# Substitutions in a minibinder against a bacterial AMP-binding enzyme domain

The target is a bacterial AMP-binding enzyme C-terminal domain-containing protein.

Target sequence: MGRKDGLLKVGGHRINPDEVEEVLMESGLLVEVAVVGIPDTLLGTQLCALGVAKLEGCSEKEIMAFAAQRLPRHKVPGRIQLLPKLPKNWSAKIDRRECERLAMEFRDSG

Starting binder: HKLNFSPKDRRFIIYSIRSYLKNGKKTDKKIIRKMEKMGKKYAKIDSKSHYYVYVAGDALEGLIPDKNINKLLKEIQ

This is the structural model for those sequences.
Amino acid sequence: MGRKDGLLKVGGHRINPDEVEEVLMESGLLVEVAVVGIPDTLLGTQLCALGVAKLEGCSEKEIMAFAAQRLPRHKVPGRIQLLPKLPKNWSAKIDRRECERLAMEFRDSG
Amino acid sequence: HKLNFSPKDRRFIIYSIRSYLKNGKKTDKKIIRKMEKMGKKYAKIDSKSHYYVYVAGDALEGLIPDKNINKLLKEIQ
């Protein structure tokens, strides 16, 4: 999956994952979030958000609805998945490759 | 997970894509705007239906190869 200048190519769009993450954090519902691109049979690459909710009982649907109100269609993640924690590498930063792997697992576990 | 399109919305998506393919791969801007509104509607309903509206929007903007457009039609019918 080609990442150029930190941008993701999704469908026919170049998307800054940091921009999408910032909007999702504005919901006030998340402790942290990672936006990654994963392979998709129709789009080539699909945006996926992995997040840690502040409160148990928060739903992916709430976060999706917030994103859809604030972002143009092509920047809204096609999938939002809530997790107890995000994977971190040894330096305690979000491990984006592991986030991609998890996102693909969630896509495939249907 | 099954798709939750109303019959009216399903017909609109299918007709829009088929018209796009039949009419030289061009789409009226009003159809694009309606697809944007539909995306916001289905984001509140279920993520899978929202995803297909998203794919339909990209298809109508010429950003999806023909074989993936045909696969899209198969999956939403």

Every structure here is computed, and the effect of each substitution is inferred from those predictions rather than measured.

Trial 1. We begin with N to Y at position 68, in the binder's fourth helix, and computed binding goes down. N68 touches target L42 and hydrogen-bonds to its backbone, whereas the variant cannot be placed reliably. Tyrosine may be too long to preserve that bond. The starting design remains our reference, the best so far.

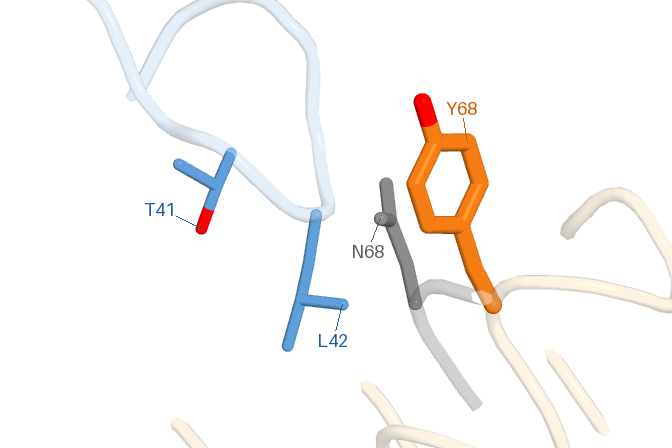
N to Y at position 68 beside target T41 and L42, with the old side chain gray, the new one orange and target residues blue. Each close-up shows one of several predicted models, with close polar atoms joined by dashes; the discussion ignores those that don't recur across predictions.

Trial 2. In the third helix, Y to F at position 54 and V to W at position 55 are together expected to hurt. Both original residues lie against target L43, and Y54 hydrogen-bonds to target R73 and the H74 backbone. The variant's placement is uncertain, perhaps because of the missing hydroxyl or the bulky tryptophan.

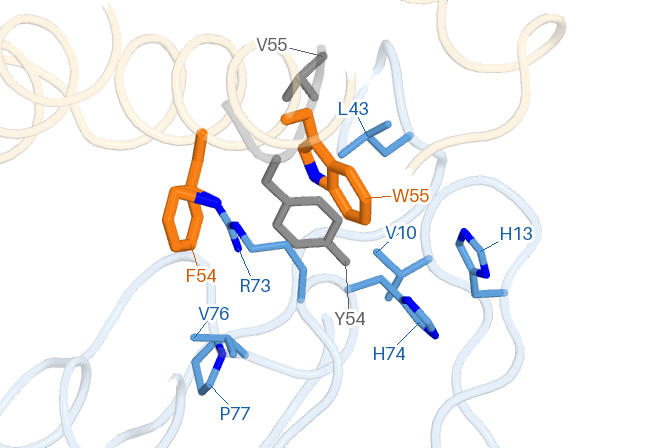
Y to F at position 54 and V to W at position 55, near target L43, R73 and H74.

Trial 3. With G to A at position 57 and L to N at position 63, computed binding goes up sharply. In the third helix, alanine rests against target R73, which glycine only grazed. In the following loop, N63 hydrogen-bonds to target H13, replacing leucine's contacts with G12 and H13. Binder A43 and H50 also gain contact with target M64, although binder Y51 and Y54 lose contact with target L42 and L43, respectively. Either substitution could be responsible, and both enter the reference.

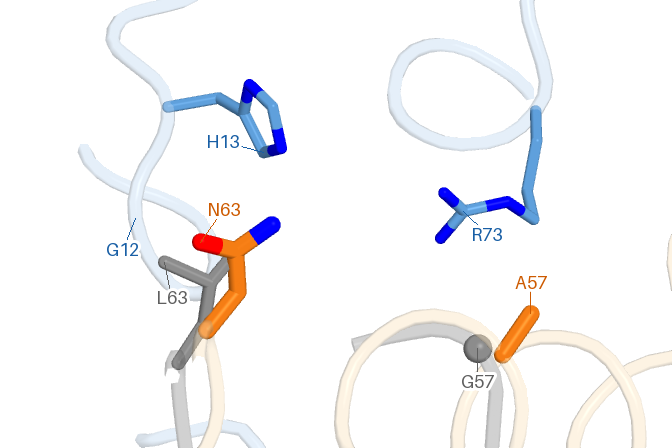
G to A at position 57 and L to N at position 63, with target G12, H13 and R73.

Trial 4. K to L at position 71 with L to E at position 72 is predicted to be very damaging. These fourth-helix residues both touch target L42 in the reference, and no dependable complex emerges once they change. A carboxylate beside that leucine is plausibly costly, though losing the lysine may matter too.

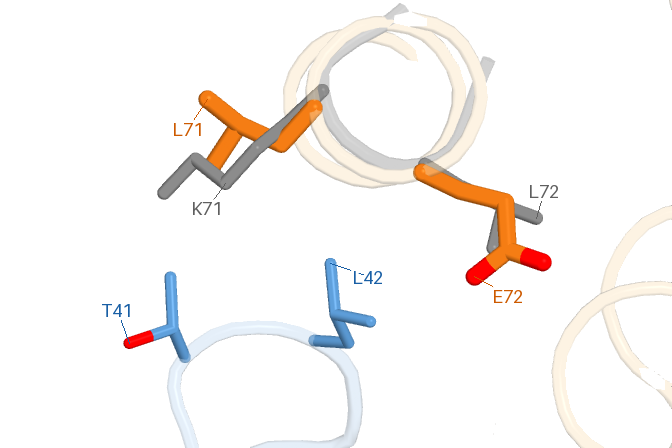
K to L at position 71 and L to E at position 72, beside target T41 and L42.

Trial 5. N to I at position 4, in a loop, and Y to D at position 15, in the first helix, are expected to help. Neither position touches the target consistently, before or after, so the contacts do not explain the gain. Both are carried forward.

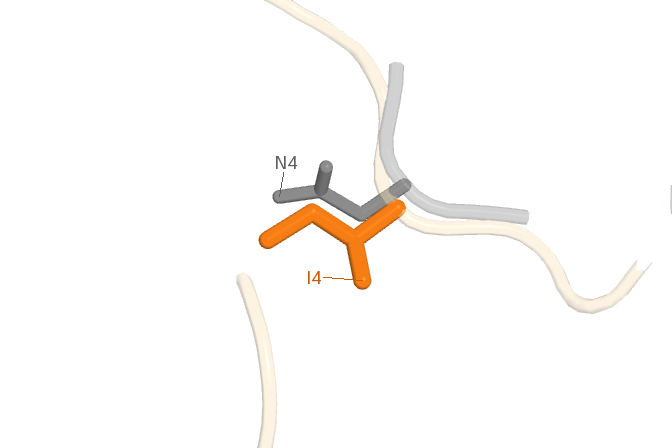
N to I at position 4, with no target residue near enough to draw.

Trial 6. K to M at position 40 and L to M at position 72 give what is expected to be a weaker binder. Position 40, in the second helix, still meets target A68, and position 72 still meets target L42. Binder Y51 loses contact with target G78, but little else explains the decline.

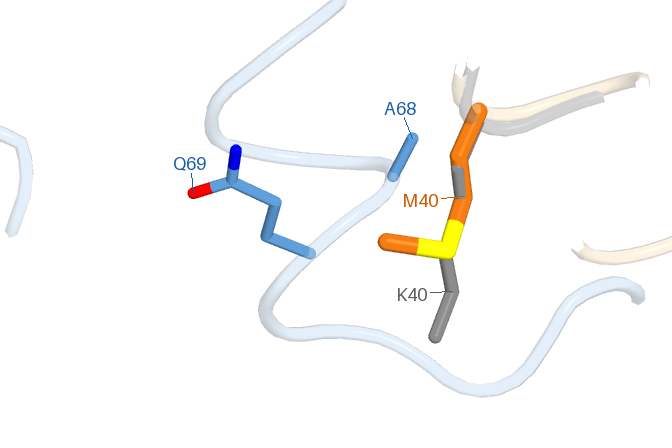
K to M at position 40, beside target A68 and Q69.

Trial 7. Y to W at position 52 with A to Y at position 57 is predicted to be strongly deleterious. In the reference, Y52 leans on target L42 and A57 on target R73. The variant has no convincing bound arrangement, suggesting that at least one site lacks room for a larger side chain.

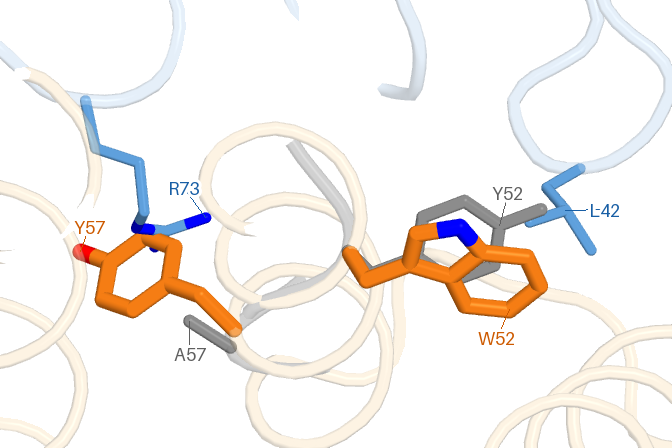
Y to W at position 52 and A to Y at position 57, overlaid on the reference pose near target L42 and R73.

Trial 8. For Y to S at position 51 with L to M at position 72, computed binding falls. Y51 hydrogen-bonds to target D40 and Q46 and also touches L43 and G78. The much smaller serine offers only a bond to the G78 backbone. That loss is a plausible cause, but M72, while still touching target L42, may contribute.

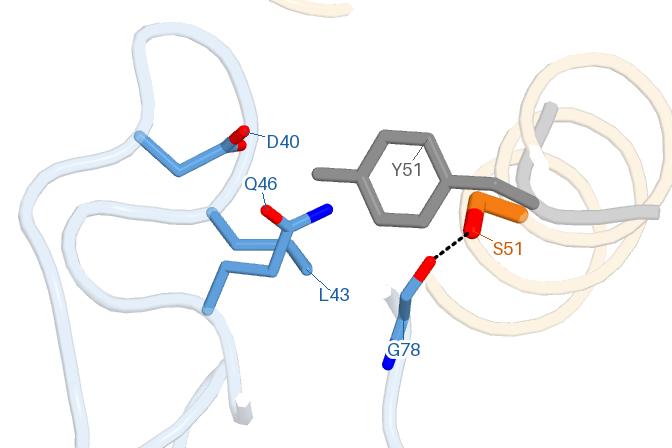
Y to S at position 51, among target D40, L43, Q46 and G78.

Trial 9. K to H at position 40 and D to E at position 58 are expected to hurt. H40 trades lysine's packing for a hydrogen bond to the backbone of target A68. The longer E58 keeps the salt bridge to target R73, bonds to H13 and reaches L43. Neighboring contacts shift, however: binder H50, Y51 and Y54 lose target M64, G78 and V76, respectively, which may outweigh the gains.

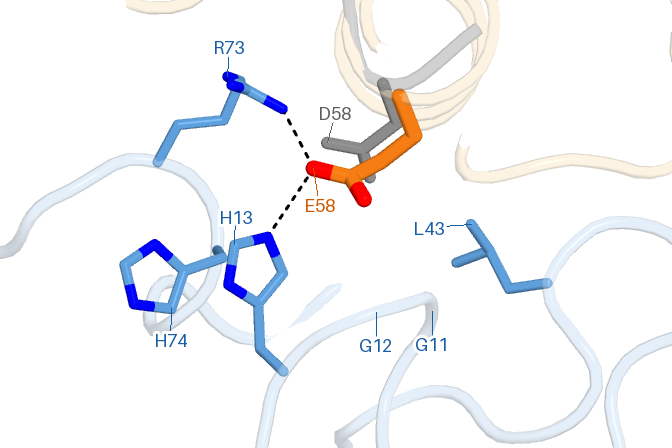
D to E at position 58, near target H13, L43 and R73.

Trial 10. H to R at position 50, in the third helix, is predicted to be beneficial. Histidine touches target M64. Arginine keeps that contact, extends to V76 and hydrogen-bonds to the backbone of P77 and G78. Its long stem appears to suit the nonpolar patch while its tip serves the backbone carbonyls. Binder Y51 meanwhile shifts its packing toward target L42. R50 joins the reference.

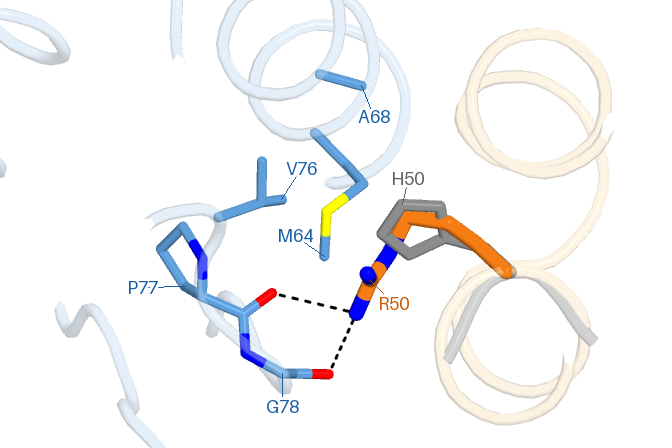
H to R at position 50, with target M64, V76, P77 and G78.

Trial 11. V to A at position 55 is predicted to be neutral. Alanine largely gives up valine's contacts with target L42 and L43. In possible compensation, binder Y51 and I64 meet L43, and binder K71 bonds to target T41. The reference keeps valine.

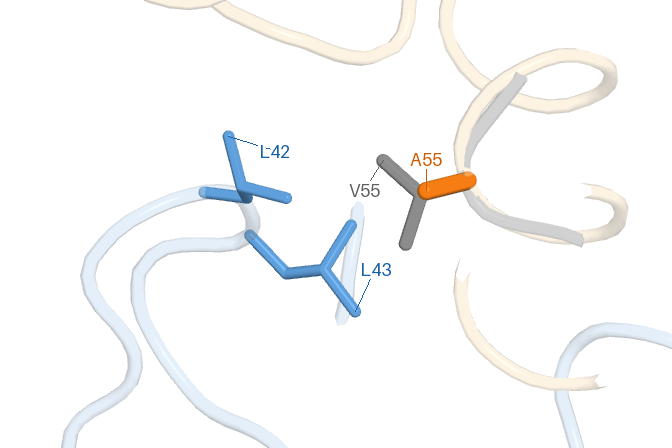
V to A at position 55, beside target L42 and L43.

Trial 12. With A to N at position 43, in the second helix, computed binding drops steeply. Alanine nestles against target M64, whereas asparagine only brushes that surface, and binder K40 loses target A68. A larger, polar group seems ill suited to this nonpolar spot.

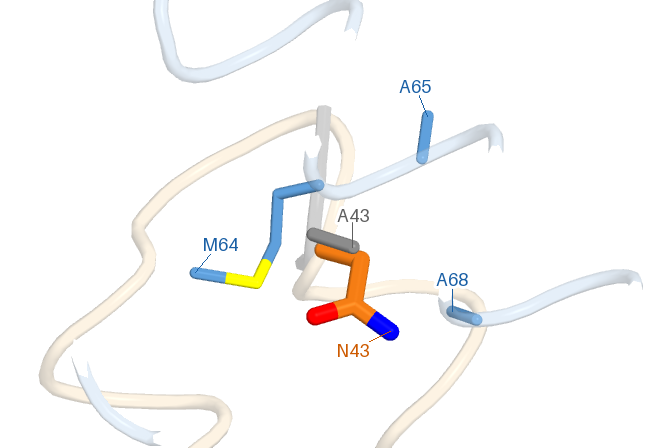
A to N at position 43, facing target M64, A65 and A68.

Trial 13. R to W at position 50 is expected to make a much weaker binder. Tryptophan covers target M64, V76, P77 and G78 but makes neither of arginine's backbone hydrogen bonds. Since this substitution comes alone, it suggests that aromatic bulk cannot replace those bonds.

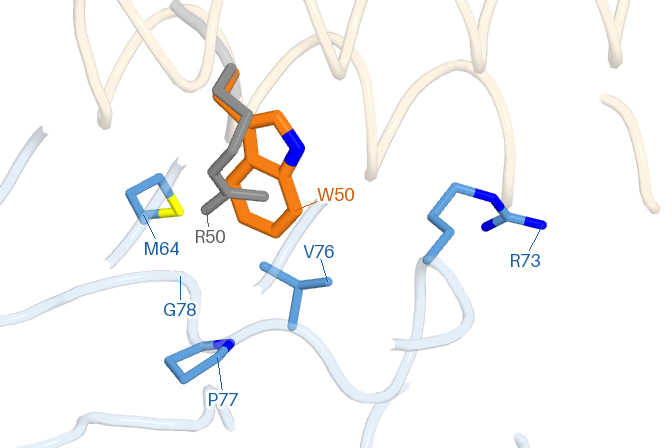
R to W at position 50, with target M64, V76, P77 and G78.

Trial 14. R to F at position 50 plus L to I at position 72 is predicted to be highly damaging. F50 retains contact with target M64 and V76, as I72 does with target L42. The bonds to the target backbone again disappear, which fits the previous trial, although isoleucine's share is unknown.

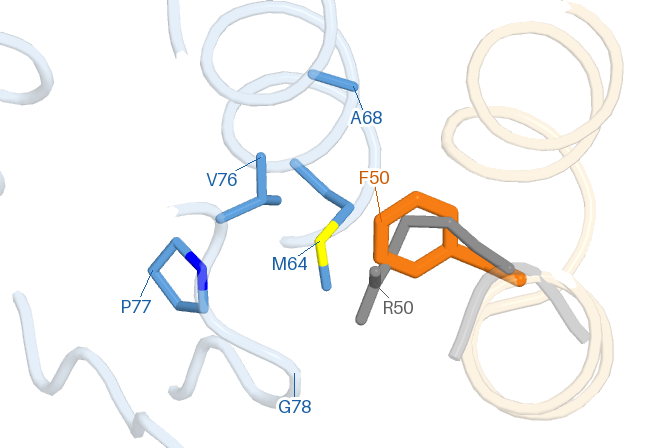
R to F at position 50, near target M64, V76, P77 and G78.

Trial 15. E to R at position 36 and K to P at position 44 are expected to hurt greatly. E36 forms a salt bridge with target R73, while the like-charged R36 finds no lasting partner. P44 sits against target A65, which lysine hardly reached, but proline tends to disrupt helices. Either change to the second helix could explain the loss.

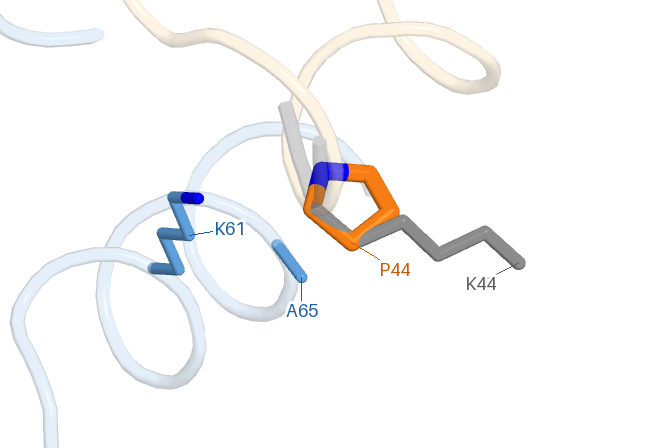
K to P at position 44, beside target K61 and A65.

Trial 16. With A to G at position 43 and Y to R at position 52, computed binding goes down substantially. Glycine loses target M64, and arginine only skims target L42, where the tyrosine lay. Binder R50 also loses its bonds to the target backbone, so thinner packing may unsettle the wider interface.

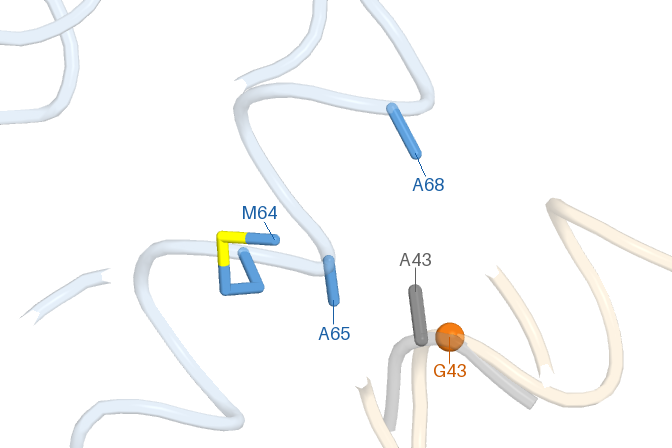
A to G at position 43, opposite target M64, A65 and A68.

Trial 17. A to M at position 43 with E to N at position 61 is predicted to be severely deleterious. The reference has A43 against target M64 and E61 paired with target R73, but the variant cannot be positioned with confidence. Crowding by methionine and loss of the negative charge are both plausible causes.

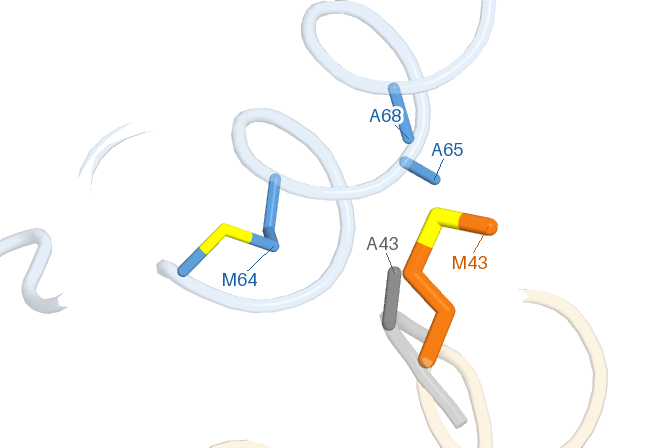
A to M at position 43, near target M64, A65 and A68.

The best design overall is the reference from trial 10. It carries N to I at position 4, Y to D at position 15, H to R at position 50, G to A at position 57 and L to N at position 63. Its interface is modelled with confidence, and it is expected to be a far stronger binder than the starting design.

Final binder: HKLIFSPKDRRFIIDSIRSYLKNGKKTDKKIIRKMEKMGKKYAKIDSKSRYYVYVAADALEGNIPDKNINKLLKEIQ

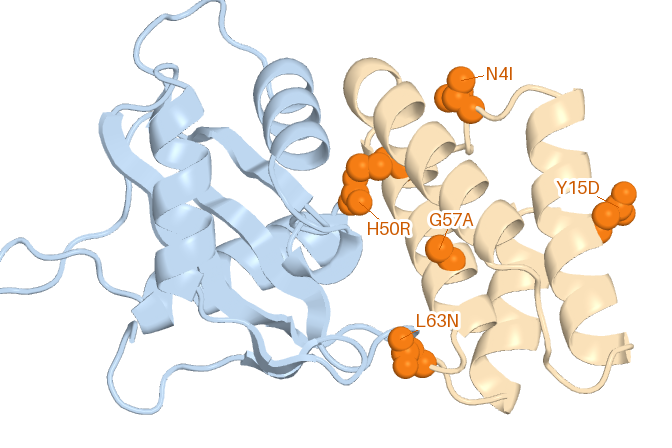
The final complex, with the target pale blue, the binder pale orange and side chains that differ from the start as orange spheres.

So what does this target want? The predictions favor arginine at binder position 50, lying across target M64 and V76 and bonding to the P77 and G78 backbone. Around target R73, they favor the binder's acidic E36, D58 and E61, with Y54 and a small A57 alongside. Around target L42, they favor cover from binder Y51, Y52, K71 and L72, with N68 bonding to the target backbone and Y51 to target D40. Nearby, position 55 tolerates either valine or alanine. Against target M64, alanine at position 43 fares best among the residues tried. Binder I4, D15 and N63 make no steady contact in the final complex, so their roles remain unclear.

The predictions argue most directly against tryptophan at position 50 and asparagine at position 43. Less certainly, because the evidence comes from paired substitutions, they discourage removing the acids around target R73, putting a large ring at position 57, and replacing the binder's nonpolar contacts to target L42 with charged side chains.